The binder in this study covers a mostly helical patch on a Mov34/MPN/PAD-1 family protein from Thermococcus sp. AM4. Leucines, a methionine, a proline and a tryptophan make up the greasy middle of the patch, with glutamates and arginines around its rim. The binder is a 64-residue miniprotein that lays two helices across it.

Target: MKLVLGEGLRKKLIEKARGSPVEVCGFLFGKKTDEMLQVVEVRFVPNRLNSPRAFEMEPEAMLEALEWGEERKLDVVGIFHSHLGCPAVPSERDLRGMLLWPVVWLIFSDVEGLRAWVLENEQTREVEIEVGGGEERQAMSSTS

Starting binder: QRPASARFAEQLSNFTDWLDFYIIDEDEDFFLRLGGGEGSEDDRRARRRYLDDLIEEILERIQQ

The two are predicted to dock like this:
């Protein structure tokens, strides 16, 4: 199982997180194939906690993002959030969320970078991130 | 068949389950601070009902 993330989307996630004094969060939309989760778009959702230590997506904006994805026939393939000052490892709070949203959880840490996780049999397993596939889907309008 | 509706229904189910669990039981210290008598059962019920109404509005929009 790999998470495929185009370079442009990777930069977008990192810049959003680095530009914020609090945890940022959002949905990863895309498509699932046999062994790959292809990220096609990211939709940031306000963190209603406004906290550098935790996130909680603002519910109305979550629904708005889910409607946006449905209109475009995209699946939620992951949830993104950032950590400030600690590793990109799921917290106890994240583990509880992963039980209810059983998708890939992509975490950016300002001290170690991007890491991706799934919950399998109540245990976290790190998912490989492949950079370039999404952006390289024919080098379309999203590049130069 | 309406595949968009079925997909969205699954995502909404994840949303409502996560919202109920994540907000209510996410962090006992955090939950107690928010629900300190005032942000308790009544506030959670009102917020949940509001979001259920919004979900119904969205479903009506998608189904037209």
């Amino acid at each position: 199982m790999k998470l495929v993330l185009g370079e442009g989307l990777r930069k977008k996630l990192i810049e959003k997180a680095r530009g914020s004094p609090v945890e940022v969060c959002g949905f990863l939309f895309g498509k699932k194939t046999d062994e790959m989760l292809q990220v096609v778009e990211v939709r940031f959702v306000p963190n209603r906690l406004n906290s550098p230590r935790a996130f909680e997506m603002e519910p109305e904006a979550m629904l708005e993002a889910l409607e946006w994805g449905e209109e475009r026939k995209l699946d939620v393939v992951g949830i993104f959030h950032s950590h400030l000052g600690c590793p990109a490892v799921p917290s106890e709070r994240d583990l509880r969320g992963m039980l209810l949203w059983p998708v890939v959880w992509l975490i950016f840490s300002d001290v170690e970078g991007l890491r991706a996780w799934v919950l399998e049999n109540e245990q976290t397993r790190e998912v490989e991130i492949e950079v370039g596939g999404g952006e390289e889907r024919q080098a379309m309008s999203s590049t130069s | 068949q309406r595949p968009a509706s079925a997909r969205f229904a699954e995502q909404l189910s994840n949303f409502t389950d996560w919202l109920d669990f994540y907000i209510i039981d996410e962090d006992e210290d955090f939950f107690l601070r928010l629900g300190g008598g005032e942000g308790s059962e009544d506030d959670r019920r009102a917020r949940r009902r509001y979001l259920d109404d919004l979900i119904e509005e969205i479903l009506e929009r998608i189904q037209q």

Every structure and every effect on binding described here comes from computation, not experiment. Each mutant is built on the best design so far, called the reference, and compared with it. Substitutions are always in the binder.

## Mutant 1: F15M

F15, on the binder's first helix, rests against the target's P59, M62 and L63. With F15M, the binder is predicted to outperform the starting design, and it becomes the reference.

Methionine keeps those partners and also reaches the target's L66 and W101, probably because a flexible chain follows this surface better than a rigid ring. The pose shifts too: the binder's Y22 gains a hydrogen bond to the backbone of target M57, and its D25 pairs with target R93.

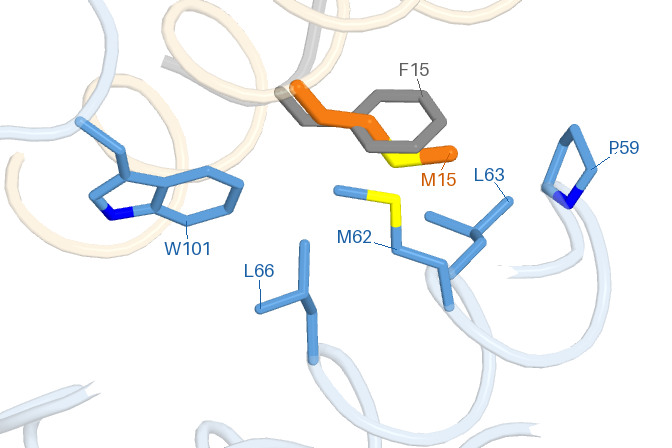
F15M beside target P59, M62, L63, L66 and W101, with the old side chain gray, the new one orange and the target's residues blue. Here and below, any dashes link polar atoms that lie close in one sampled model; the discussion ignores those that don't recur across predictions.

## Mutant 2: N14Y and E57R

N14 lies against the target's W101, while E57, on the second helix, has no lasting contact. According to the model, the pair probably boosts affinity, and both carry forward.

Y14 covers the target's W101 and P102, and R57 forms a salt bridge with target E60. Ring packing and charge pairing are both plausible gains, but their shares cannot be separated.

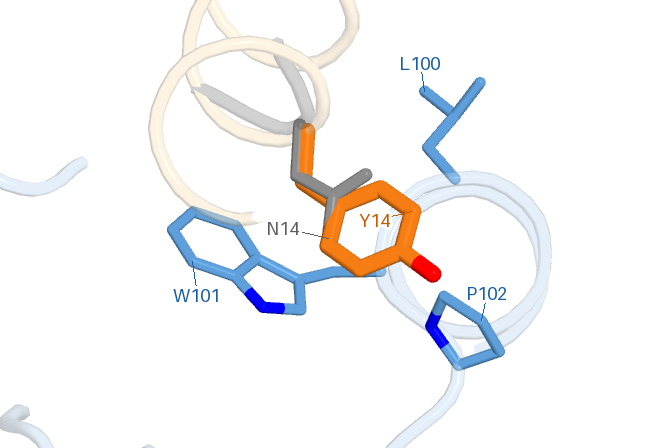
N14Y with target L100, W101 and P102.

## Mutant 3: F8L, R33E and G35T

F8 sits on the target's L66, E67 and E70, whereas R33 and G35 make no steady contact. For this binder, the set is predicted to be roughly neutral, so the reference stays.

L8 still meets target L66 and E70, and the other two positions remain off the interface. The phenylalanine ring appears dispensable.

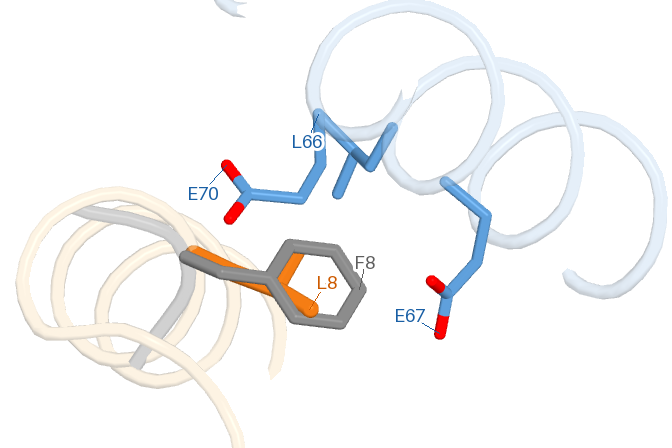
F8L with target L66, E67 and E70.

## Mutant 4: L12R, Y14F and D25K

L12 grazes the target's L63 and L66, Y14 covers W101 and P102, and D25 pairs with R93. Predicted binding is greatly diminished, and the mutant is dropped.

The model finds no reliable placement for it. Arginine beside two leucines, lysine facing an arginine and the missing tyrosine hydroxyl are all suspects, and none is tested alone.

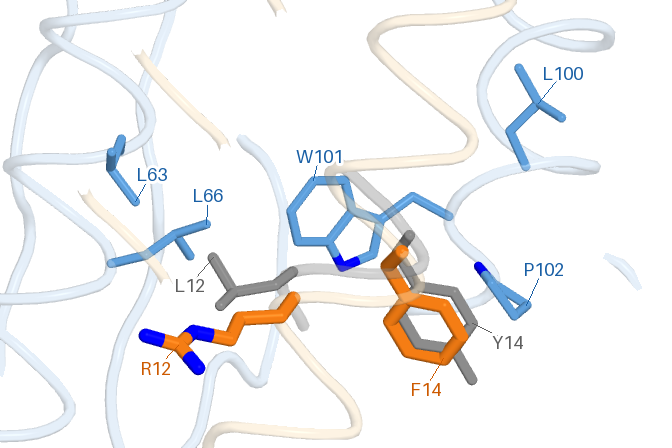
Y14F and L12R with target L63, L66, L100, W101 and P102.

## Mutant 5: R61V

R61 forms a salt bridge with the target's E67. The computed verdict on R61V is little or no effect, and the reference stands.

Valine makes no steady contact. The bridge may be worth little because water competes well for charges at the rim.

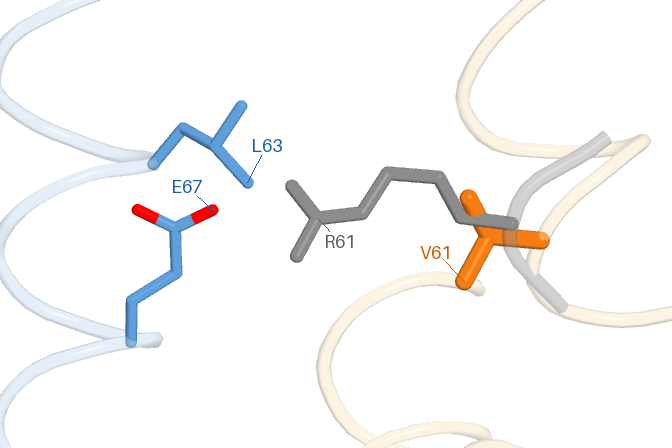
R61V with target L63 and E67.

## Mutant 6: R47I

R47 pairs with the target's E56 and lies against R48, despite their like charges. Relative to the reference, R47I makes a poorer predicted binder and is not kept.

Isoleucine loses both contacts, and some packing by the binder's W18 and F21 goes too. The lost salt bridge may contribute, though it need not be the whole explanation.

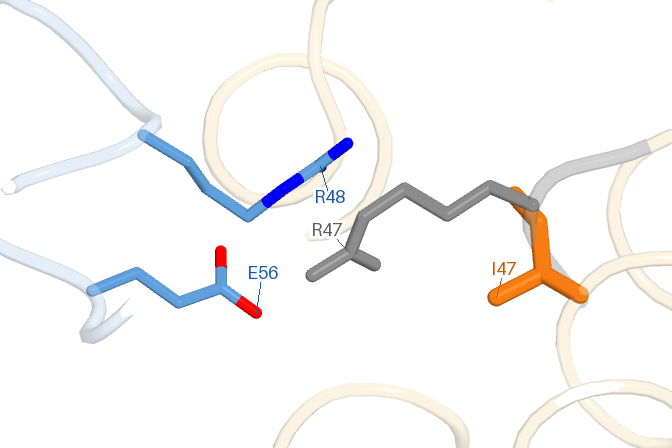
R47I with target R48 and E56.

## Mutant 7: L34E and R47L

L34 is a loop residue with no regular partner, and R47 again starts beside the target's E56 and R48. If both substitutions go ahead, the binder is expected to roughly match the reference, which stays.

L47 only brushes target R48, while E34 finds a salt bridge with target R53. That bridge may offset the lost one, or leucine may suit the helix better than isoleucine does.

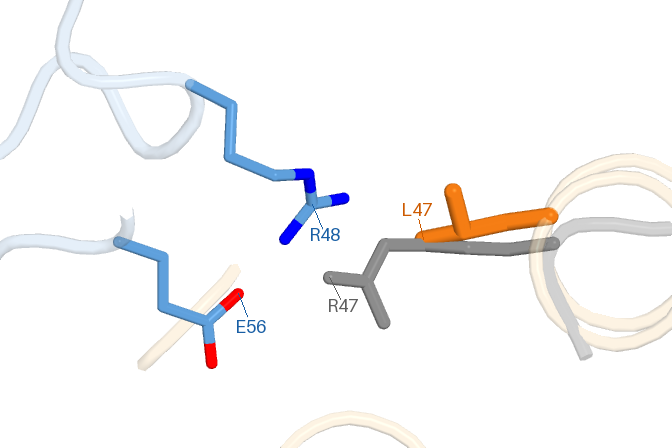
R47L with target R48 and E56.

## Mutant 8: F8L, W18I and L34E

F8 lies on the target's L66, E67 and E70, and L34 is free. W18 reaches deep among the target's F55, M57, M62, I79, G97, L100, W101 and W105. The model suggests that the trio raises affinity, making this the new reference.

I18 touches only target L100 and W101, L8 keeps L66 and E70, and E34 has no steady partner. The binder's Q11 now meets target L66 and hydrogen-bonds to W101. A smaller residue at 18 may let the helix settle more comfortably, but no mutant isolates that change.

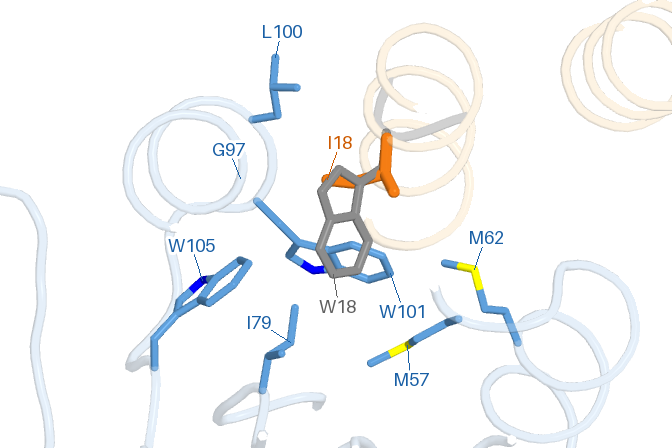
W18I with target M57, M62, I79, G97, L100, W101 and W105.

## Mutant 9: L12I

L12 makes only glancing contact with the target's L63 and L66. For this binder, L12I is predicted to hinder binding severely, and it is discarded.

Isoleucine grazes the same residues, so its own contacts do not explain the drop. Branching next to the backbone may disturb the helix, which would fit the lost hydrogen bond between binder Q11 and target W101.

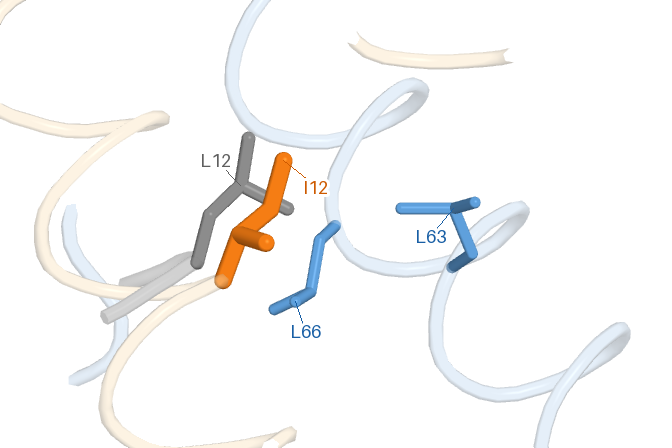
L12I with target L63 and L66.

## Mutant 10: F21W, E26R and Y50Q

F21 lies on the target's R93, R96 and L100, and E26 pairs with R48. Y50 rests on target P59 and E60, hydrogen-bonding to the latter. Modelled binding is essentially unaffected, so none carries forward.

W21 adds target G97, R26 pairs with E56 but sits near the like-charged R48, and Q50 loses contact. These changes may cancel, or each may matter little.

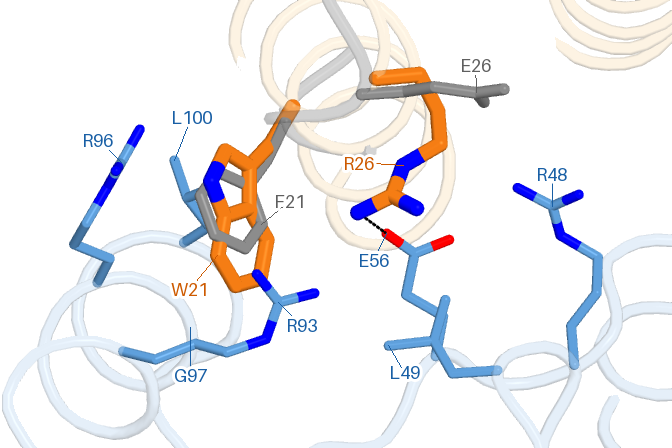
F21W and E26R with target R48, E56, R93, R96, G97 and L100.

## Mutant 11: Y22E

Y22 leans on the target's E56 and hydrogen-bonds to the backbone of M57. The prediction for Y22E is strongly unfavorable, and tyrosine stays.

No dependable pose emerges. Glutamate would put a negative charge beside target E56 and is probably too short to keep the backbone bond.

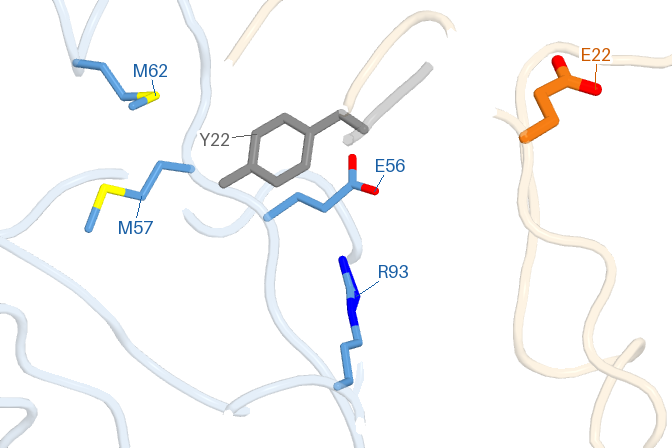
Y22E laid onto the reference pose, with target E56, M57, M62 and R93.

## Mutant 12: Y14E

Y14 spreads over the target's W101 and P102. Compared with the reference, Y14E makes a far poorer predicted binder and is set aside.

The model cannot place it with confidence. A carboxylate is likely a poor replacement for a ring on this nonpolar surface.

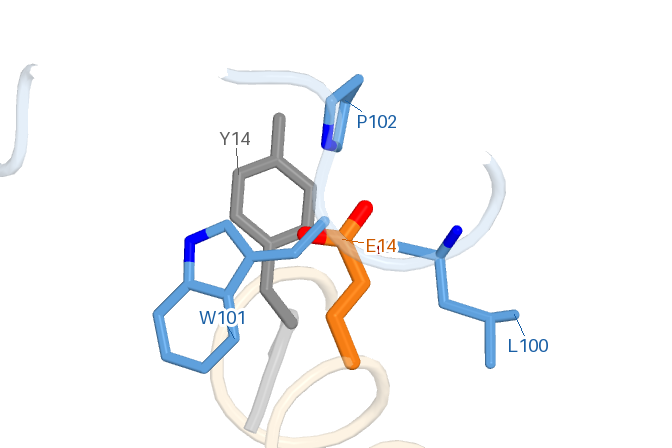
Y14E laid onto the reference pose, with target L100, W101 and P102.

## Mutant 13: Y22R

Y22 starts against the target's E56, bonded to the M57 backbone. With Y22R, the binder is expected to be about level with the reference, which is retained.

Arginine keeps both interactions and adds a salt bridge to target E56, though it approaches the positive R48. Taken with Y22E, this suggests that the site wants a long hydrogen-bond donor, aromatic or not.

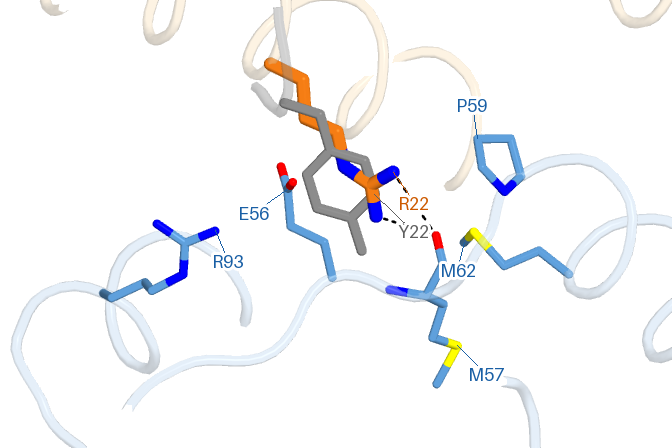
Y22R with target E56, M57, P59, M62 and R93.

## Mutant 14: Y50K

Y50 touches the target's P59 and hydrogen-bonds to E60. In the model, Y50K probably leaves affinity about where it was, and it is not adopted.

Lysine makes no steady contact, while the binder's R57 regains its bridge to target E60. As with Y50Q, the tyrosine looks replaceable.

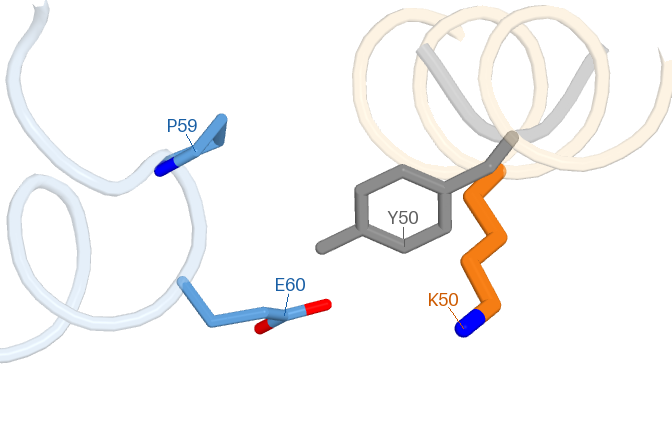
Y50K with target P59 and E60.

## Mutant 15: Y14A

Y14 covers the target's W101 and P102. For this binder, Y14A is predicted to hurt binding badly, so the reference holds.

Again there is no trustworthy pose. Alanine adds no charge, so lost packing probably explains much of the Y14E result too. Asparagine did support a pose earlier, perhaps because W18 then covered more of this region.

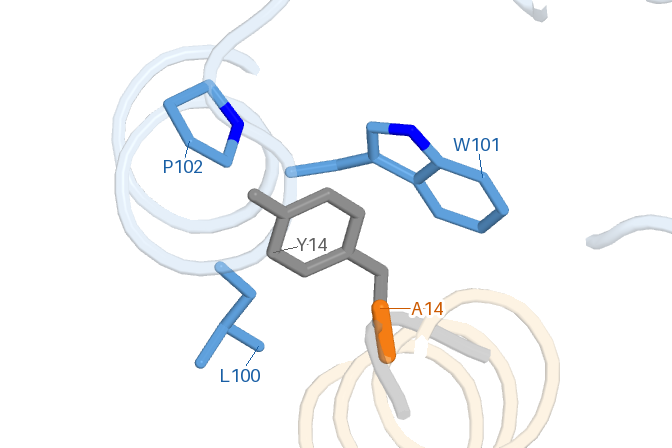
Y14A with target L100, W101 and P102.

## Mutant 16: D25I, G37V and L54M

D25 pairs with the target's R93 but lies near the like-charged E56. G37 is in a loop with no steady contact, and L54 just reaches target P59. Predicted binding is enhanced, and all three are kept.

I25 lies against target R93, M54 spreads across P59, E60 and L63, and V37 stays off the interface. Added packing and relief of repulsion are both plausible, but neither is isolated.

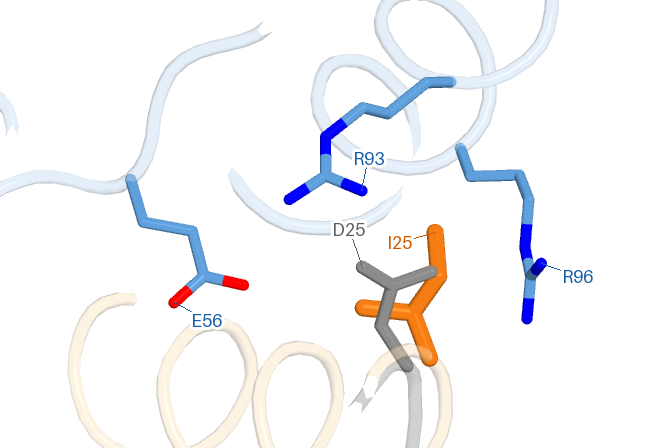
D25I with target E56, R93 and R96.

## The resulting design

Mutant 16 is the best overall, with a confidently modelled interface and far better predicted binding than the start. It carries F8L, N14Y, F15M, W18I, D25I, L34E, G37V, L54M and E57R.

Final binder: QRPASARLAEQLSYMTDILDFYIIIEDEDFFLREGGVEGSEDDRRARRRYLDDMIERILERIQQ

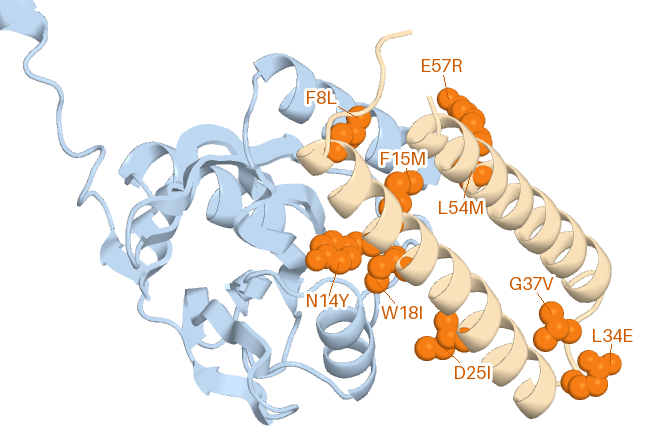
The whole final complex, with the target pale blue, the binder pale orange and side chains that differ from the start as orange spheres.

## What this target wants

The predictions favor a binder whose first helix carries most of the interface. They favor tyrosine at 14 over the target's W101 and P102, methionine at 15 in the nonpolar middle, and tyrosine or arginine at 22 to reach the target's M57 backbone. Leucine at 8, isoleucine at 18 and 25, and methionine at 54 fit well, although each arrived with other substitutions.

The rim is more forgiving in the model. Binder positions 50 and 61 can lose their contacts at little cost, while arginine remains a safe choice at 47.

The predictions argue against glutamate at 22, glutamate or alanine at 14, and isoleucine at 47. They also favor leaving leucine at 12, where even a swap to isoleucine is costly despite how little of the target it touches.